The target was Head Tail Connector Protein, or possibly one domain of it. Its binding site was a mostly helical surface near the end of the chain, where exposed hydrophobic side chains lay among polar and charged ones. The binder was a nanobody of 120 residues.

Target sequence: MLEEIKNYLNITWEDEDIDNKLKSLIEQSKQSIKNLMGADIDFTKNLEMKELLFNRVRYAYNNAIEYFESNFAHEILRLQLQEGVKKLEK

Starting nanobody: EVQVVESGGGLVQPGGSLRLSCAASGFSHPFSEYHLGWYRQAPGNQHERVAIINTKGRTGYPDSVKGRFTISRDNAKNTGYLQMNSLKSEDTAVYYCAALDPDDPSIFYWGQGTQVTVSS

This is the structural model for those sequences.
């Protein structure tokens, strides 16, 4: 995942401090999205959730995290409905 | 043009009731094939999902409204409903209806909202 996010952000140079920052932001973003959805999420199998994860990491990395939820409100609400409906089918 | 339009909002006293309607039009599939949800947003807050109903009529609610709100649908009228009972001041918000496309889960319709104000 770290290498995928570095490619997503066009980070082609080696920097241990950047790698550590991204690792922390990845874990923070995974937990934040799980909380938003009210469900456990497999980010390796769900491409839409993985894309949302990458965007959250990008916003946090660029010191813009306060705009993430408002800018992605439509996508978040849609994914919340999908997850809610899946839970009803169980 | 595919759209959902919310109606039935208004001013109501605490303890009162309202029924919101969600009129669907322009859908490319029978309305019965769409999953529905109701969301609300108060000023300064995030959207909160308050009810969902799937195509088989199964429903779900968060604890904040469970027992007070009831989602239903009338597929013959292309209309969803949210019955809100025992209303409280914290239920004051704009309420939105949403529909999820049966063939393309990336397609999601929601309306402009209807204001509900619970105040003495």
């Amino acid at each position: 995942m770290l290498e995928e996010i570095k490619n997503y952000l066009n980070i082609t140079w080696e920097d241990e401090d950047i790698d550590n920052k991204l690792k922390s932001l990845i874990e923070q973003s995974k937990q934040s999205i799980k909380n938003l959805m009210g469900a456990d999420i497999d980010f390796t199998k769900n491409l839409e959730m993985k894309e949302l994860l990458f965007n959250r990491v990008r916003y946090a990395y660029n010191n813009a995290i306060e705009y993430f939820e408002s800018n992605f409100a439509h996508e978040i609400l849609r994914l919340q409905l999908q997850e809610g409906v899946k839970k009803l089918e169980k | 043009e595919v759209q959902v339009v919310e109606s039935g909002g208004g001013l109501v006293q605490p303890g009162g009731s309202l029924r919101l309607s969600c009129a669907a039009s322009g859908f490319s599939h029978p309305f019965s094939e769409y999953h529905l949800g109701w969301y609300r947003q108060a000023p300064g807050n995030q959207h909160e999902r308050v009810a969902i109903i799937n195509t088989k009529g199964r429903t779900g609610y968060p604890d904040s409204v469970k027992g007070r709100f009831t989602i239903s649908r009338d597929n013959a009228k292309n209309t969803g409903y949210l019955q809100m009972n025992s209303l409280k001041s914290e239920d004051t918000a704009v309420y939105y209806c949403a529909a999820l496309d049966p063939d393309d889960p990336s397609i999601f319709y929601w309306g402009q909202g209807t204001q509900v104000t619970v105040s003495s």

Nothing was assayed; every structure and every effect on binding was a model's prediction. Numbering is sequential along each chain and follows no antibody scheme.

The site ran mainly from the target's Glu69 to Glu89. The nanobody met it with its framework and its three binding loops, CDR1, CDR2 and CDR3. Each step made one mutation in the baseline, the best design so far.

The first step put glutamate in place of Phe108, a CDR3 residue that lay against the target's His74, Leu77, Arg78 and Leu81. The variant was expected to bind less tightly than the baseline and was dropped. Its pose was too uncertain to read contacts from, but a charged carboxylate was probably a poor substitute for an aromatic ring beside those leucines.

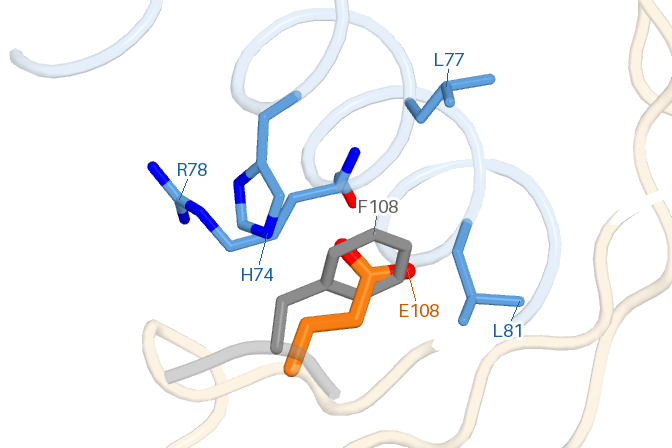
Glutamate (orange) in place of Phe108 (gray), with the target's His74, Leu77, Arg78 and Leu81 in blue. Throughout, dashed lines are the polar contacts of just the one model drawn; the discussion ignores those that don't recur across predictions.

Next came threonine in place of Ala98, a CDR3 residue that only grazed the target's Leu81. The mutation was predicted to leave the binder about as potent as the baseline, so alanine stayed. Threonine made the same marginal contact, suggesting that its extra atoms were tolerated but added little.

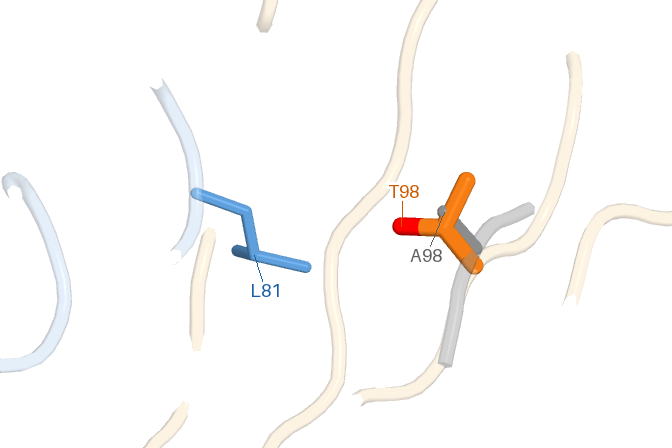
Threonine in place of Ala98, with the target's Leu81.

In CDR2, threonine went in place of Asn54, which rested on the target's Leu88. The computed effect on binding was favorable, and this variant became the baseline. Thr54 touched the target's Val85 and Glu89 as well as Leu88, although the backbone of the binder's Pro105 lost a hydrogen bond to the target's Gln82. Threonine carries a methyl and a hydroxyl close to the backbone, which plausibly suited a spot where hydrophobic and acidic residues met.

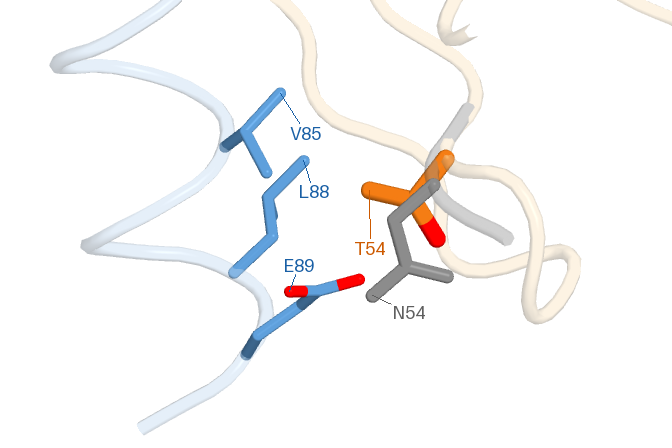
Threonine in place of Asn54, with the target's Val85, Leu88 and Glu89.

Proline was then tried in place of Ser28, a CDR1 residue with no lasting contact with the target. With this mutation, the modelled target was engaged better than by the baseline, and Pro28 was carried forward. Proline made no regular contact either. Elsewhere, the binder's Tyr39 gained packing against the target's Gln80, and its Gln46 against the target's Leu36, while its Arg58 lost packing against the target's Leu88. Proline restricts the backbone and may have steadied the loop, but no direct contact explained the gain.

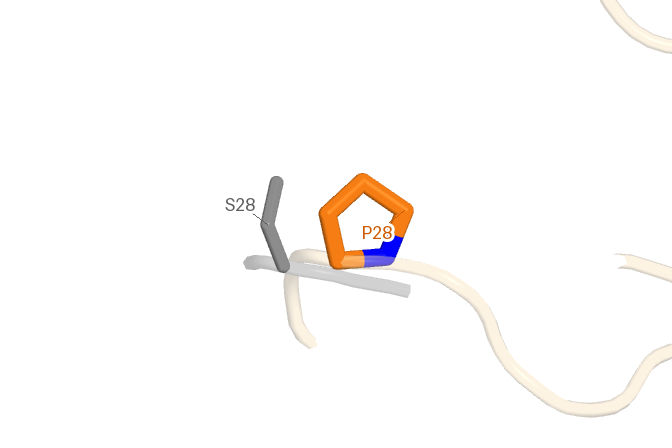
Proline in place of Ser28, with no target residue near enough to draw.

The next step placed histidine in place of Pro105 in CDR3. The proline touched the target's Gln82 and made a backbone hydrogen bond to the target's Arg78. The binder's predicted hold was essentially unchanged, and proline stayed. Histidine hydrogen-bonded to Gln82 but lost the bond to Arg78, while the backbone of the binder's His47 gained one to the target's Gln80. Gains and losses may have roughly cancelled.

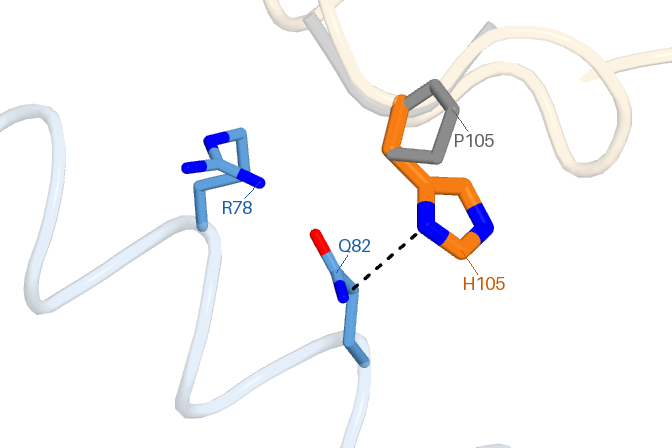
Histidine in place of Pro105, with the target's Arg78 and Gln82.

Isoleucine followed in place of the binder's own Leu36, a CDR1 residue at the fringe of the target's Leu81. This variant was expected to bind about as well as the baseline and was not kept. Isoleucine came no more into play, as seemed reasonable for a swap between isomers largely outside the interface.

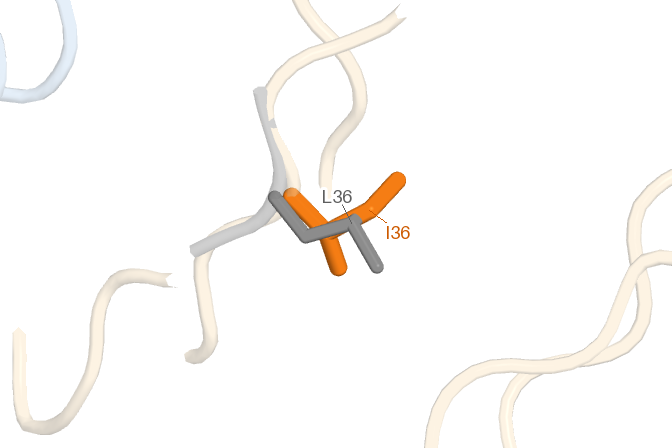
Isoleucine in place of the binder's Leu36, with no target residue near enough to draw.

Methionine then went in place of Leu100, which sat in CDR3 against the target's Leu81 and Gln82. Predicted potency stayed level with the baseline, so leucine remained. Methionine reached the same residues, presumably because its flexible, nonpolar chain could fill a similar space. The binder's backbone gained a hydrogen bond from His47 to the target's Gln80 and lost the one from Pro105 to the target's Arg78.

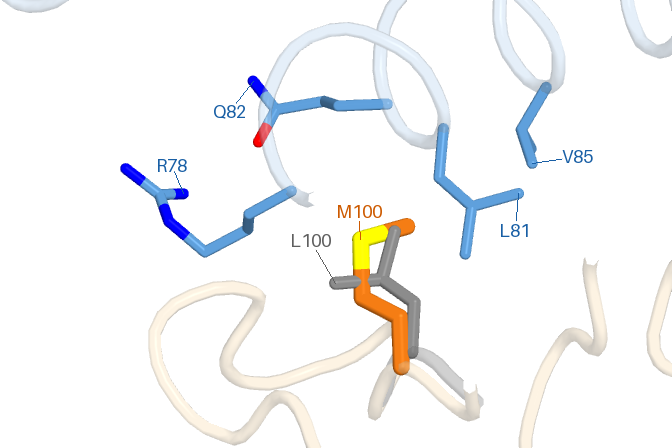
Methionine in place of Leu100, with the target's Arg78, Leu81, Gln82 and Val85.

Serine was tried in place of Pro102, a CDR3 residue that made no consistent contact with the target. The predicted effect was favorable, and Ser102 joined Thr54 and Pro28 in the baseline. Serine also stayed off the target, but the binder's Thr54 gained a hydrogen bond to the target's Glu89, and its Arg58 settled back against the target's Leu88. Freeing CDR3 from a rigid proline may have let the nanobody seat itself differently, though that link was indirect.

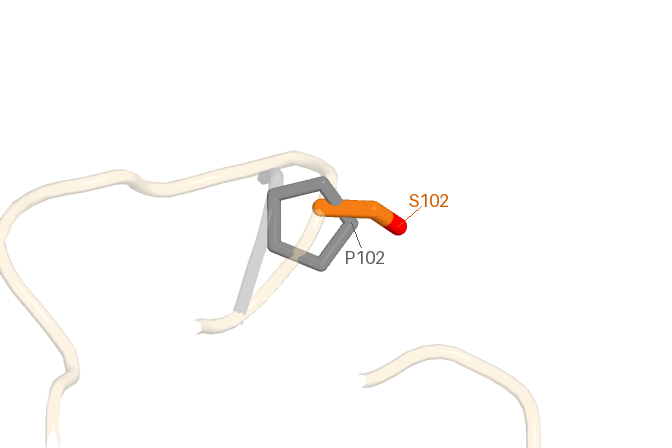
Serine in place of Pro102, with no target residue near enough to draw.

Next was proline in place of Ile52, a CDR2 residue spanning the target's Leu81, Gly84 and Leu88. In the prediction, the target was engaged worse than by the baseline, so isoleucine stayed. Proline no longer reached Leu81, and the binder's Thr54 lost its contacts with the target's Val85 and Glu89. New contacts from the binder's Tyr39, Gln46 and His47 apparently did not compensate. Proline has less reach and no backbone amide hydrogen, so it may have both thinned the packing and distorted CDR2.

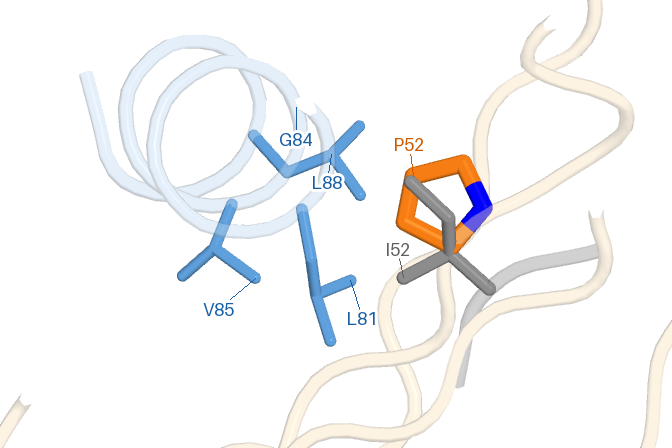
Proline in place of Ile52, with the target's Leu81, Gly84, Val85 and Leu88.

Glutamine then went in place of Ser106, a CDR3 residue that brushed the target's Arg78. The computed hold was about the same, and serine was retained. Glutamine formed a hydrogen bond to the target's Glu48. Such bonds often add little when water can satisfy the same groups, which may have been the case here.

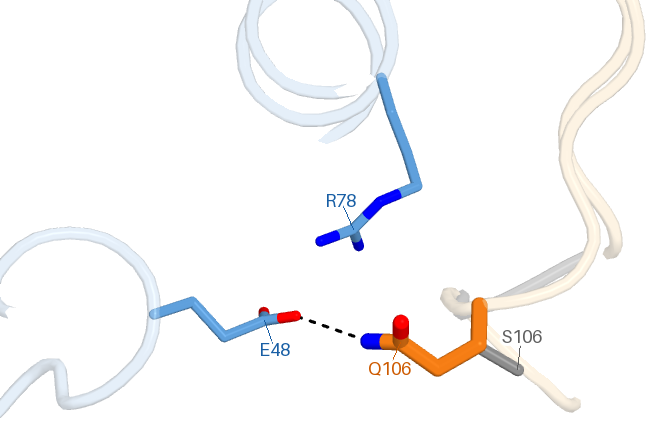
Glutamine in place of Ser106, with the target's Glu48 and Arg78.

Arginine was also tried in place of Ser106, again replacing that slight contact with the target's Arg78. The variant was expected to bind as well as the baseline, which stood. Arginine merely skimmed Arg78 too. Together with the glutamine result, this suggested a position that accepted quite different polar side chains.

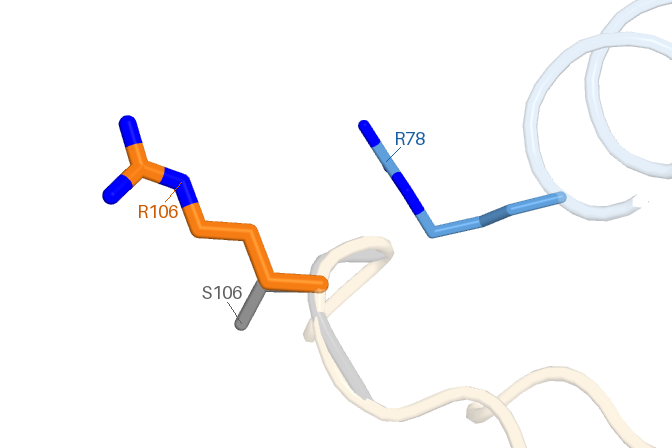
Arginine in place of Ser106, with the target's Arg78.

Back in CDR2, tryptophan went in place of Gly60, which scarcely reached the target's Leu88. The binder was predicted to be about equally potent, and glycine stayed. Tryptophan did lie against Leu88, but the binder's Arg58 lost its packing there, and its Thr54 lost the hydrogen bond to the target's Glu89. The ring seemed to trade existing contacts for its own.

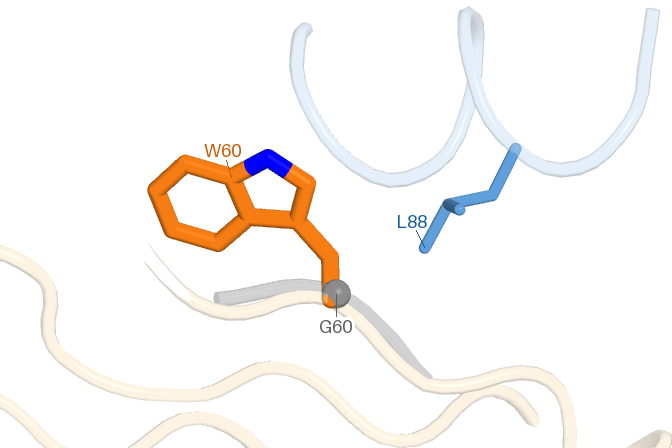
Tryptophan in place of Gly60, with the target's Leu88.

The next mutation was arginine in place of Thr54, which touched the target's Val85, Leu88 and Glu89 and hydrogen-bonded to that glutamate. The computed effect was unfavorable, so threonine remained. Arginine still touched Leu88 and Glu89, but lost Val85 and the hydrogen bond despite its complementary charge. Asparagine had also missed Val85, so threonine's compact, branched shape was probably what this position needed.

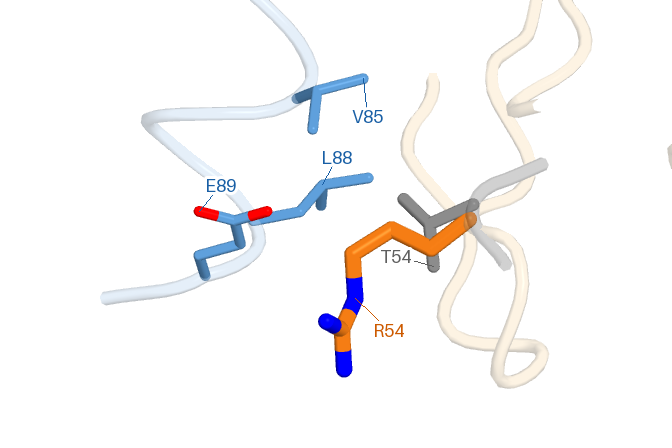
Arginine in place of Thr54, with the target's Val85, Leu88 and Glu89.

In CDR1, asparagine went in place of His35, which leaned on the target's Val85. The modelled target was engaged about as well as by the baseline, and histidine was kept. Asparagine preserved the contact, implying that the ring itself was not required.

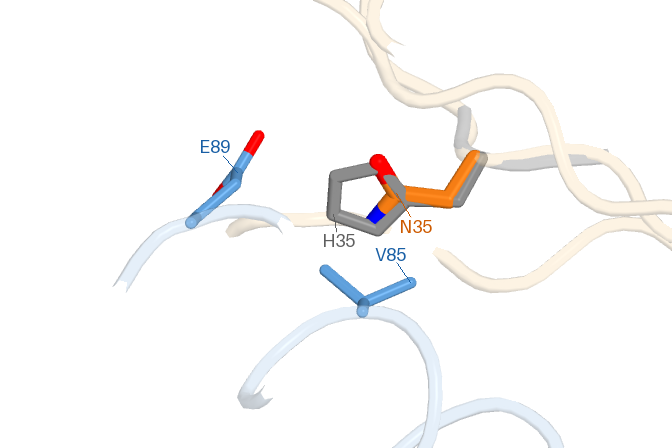
Asparagine in place of His35, with the target's Val85 and Glu89.

Tyrosine came next, in place of Gly37, a CDR1 residue in only faint contact with the target's Leu81. The predicted hold was far weaker, and glycine stayed. Tyrosine pressed against Leu81 and hydrogen-bonded to its backbone, and the binder's Leu100 gained contact with the target's Arg78. However, the binder's Tyr39 lost its hydrogen bonds to the target backbone at Leu77 and Leu81, along with its packing against Gln80. The new ring probably crowded Tyr39 out of a more valuable arrangement.

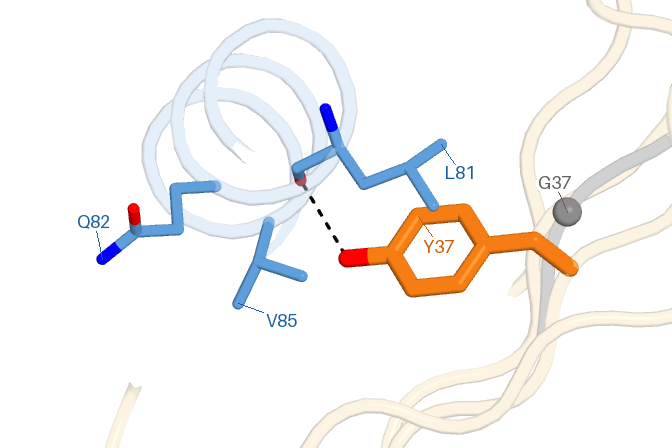
Tyrosine in place of Gly37, with the target's Leu81, Gln82 and Val85.

Serine was then tried in place of Thr59, a CDR2 residue that glanced off the target's Leu88. The variant was expected to match the baseline and was set aside. The contact remained marginal, so the lost methyl group had probably contributed little.

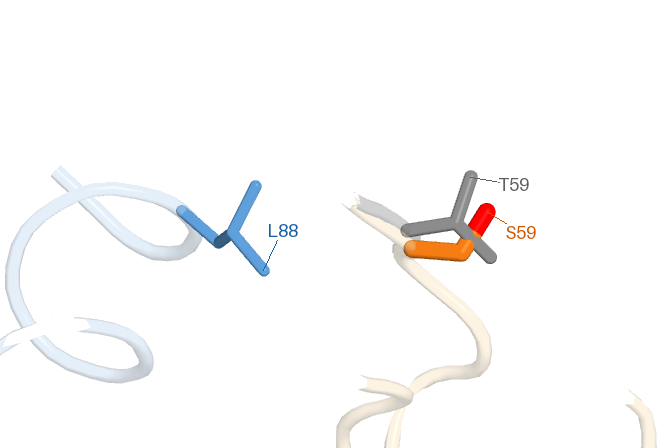
Serine in place of Thr59, with the target's Leu88.

Phenylalanine went in place of Leu100, the CDR3 residue nestled against the target's Leu81 and Gln82. The mutation was predicted to make the binder far less potent than the baseline, and leucine stayed. The ring kept Leu81 but exchanged Gln82 for the target's Val85. The binder's Thr54 lost contact with Val85, its Phe108 with the target's His74, and its Pro105 lost the backbone hydrogen bond to the target's Arg78. Since methionine had been tolerated, the likely problem was the ring's rigid bulk.

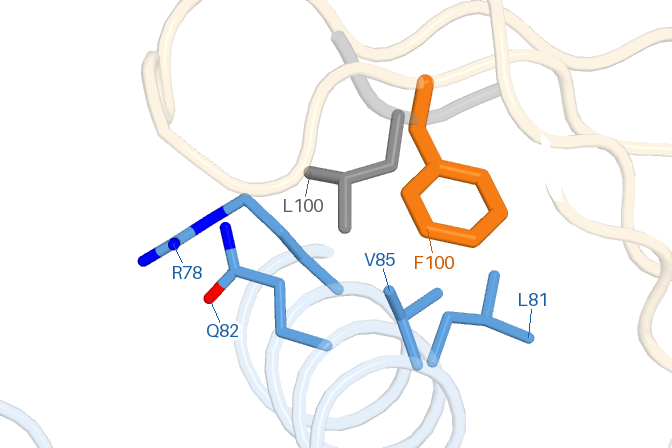
Phenylalanine in place of Leu100, with the target's Arg78, Leu81, Gln82 and Val85.

The best design overall carried proline in place of Ser28, threonine in place of Asn54 and serine in place of Pro102. It was predicted to bind far better than the start, and its interface was modelled with confidence.

Final nanobody: EVQVVESGGGLVQPGGSLRLSCAASGFPHPFSEYHLGWYRQAPGNQHERVAIITTKGRTGYPDSVKGRFTISRDNAKNTGYLQMNSLKSEDTAVYYCAALDSDDPSIFYWGQGTQVTVSS

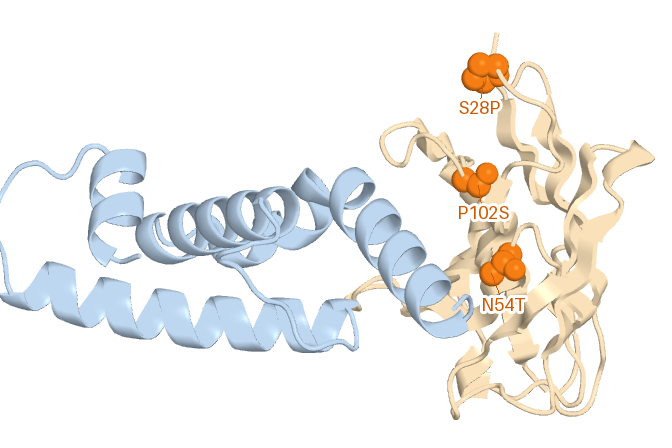
The whole final complex, with the target in pale blue, the binder in pale orange and the side chains that differ from the start as orange spheres.

The predictions favored a binder that covered the target's Leu77, Leu81, Val85 and Leu88 with closely fitting side chains. On the nanobody, that meant aromatic Phe108, branched Ile52, leucine or flexible methionine at position 100, and compact Thr54, which served both the hydrophobic surface and the target's Glu89. The framework's Tyr39, Arg49 and Trp110, with Arg58 of CDR2, supplied hydrogen bonds and further packing, though none was itself mutated. Away from the contact surface, the predictions preferred proline at binder position 28 and serine at 102, and they were largely indifferent to the changes tried at 35, 36, 59, 60, 98, 105 and 106.

They disfavored an acidic residue at binder position 108, proline at 52, a long arginine at 54 and, most strongly, the aromatic rings tried at 37 and 100. Near the target's Leu81, they favored leaving room for the existing contacts over adding bulk to make new ones.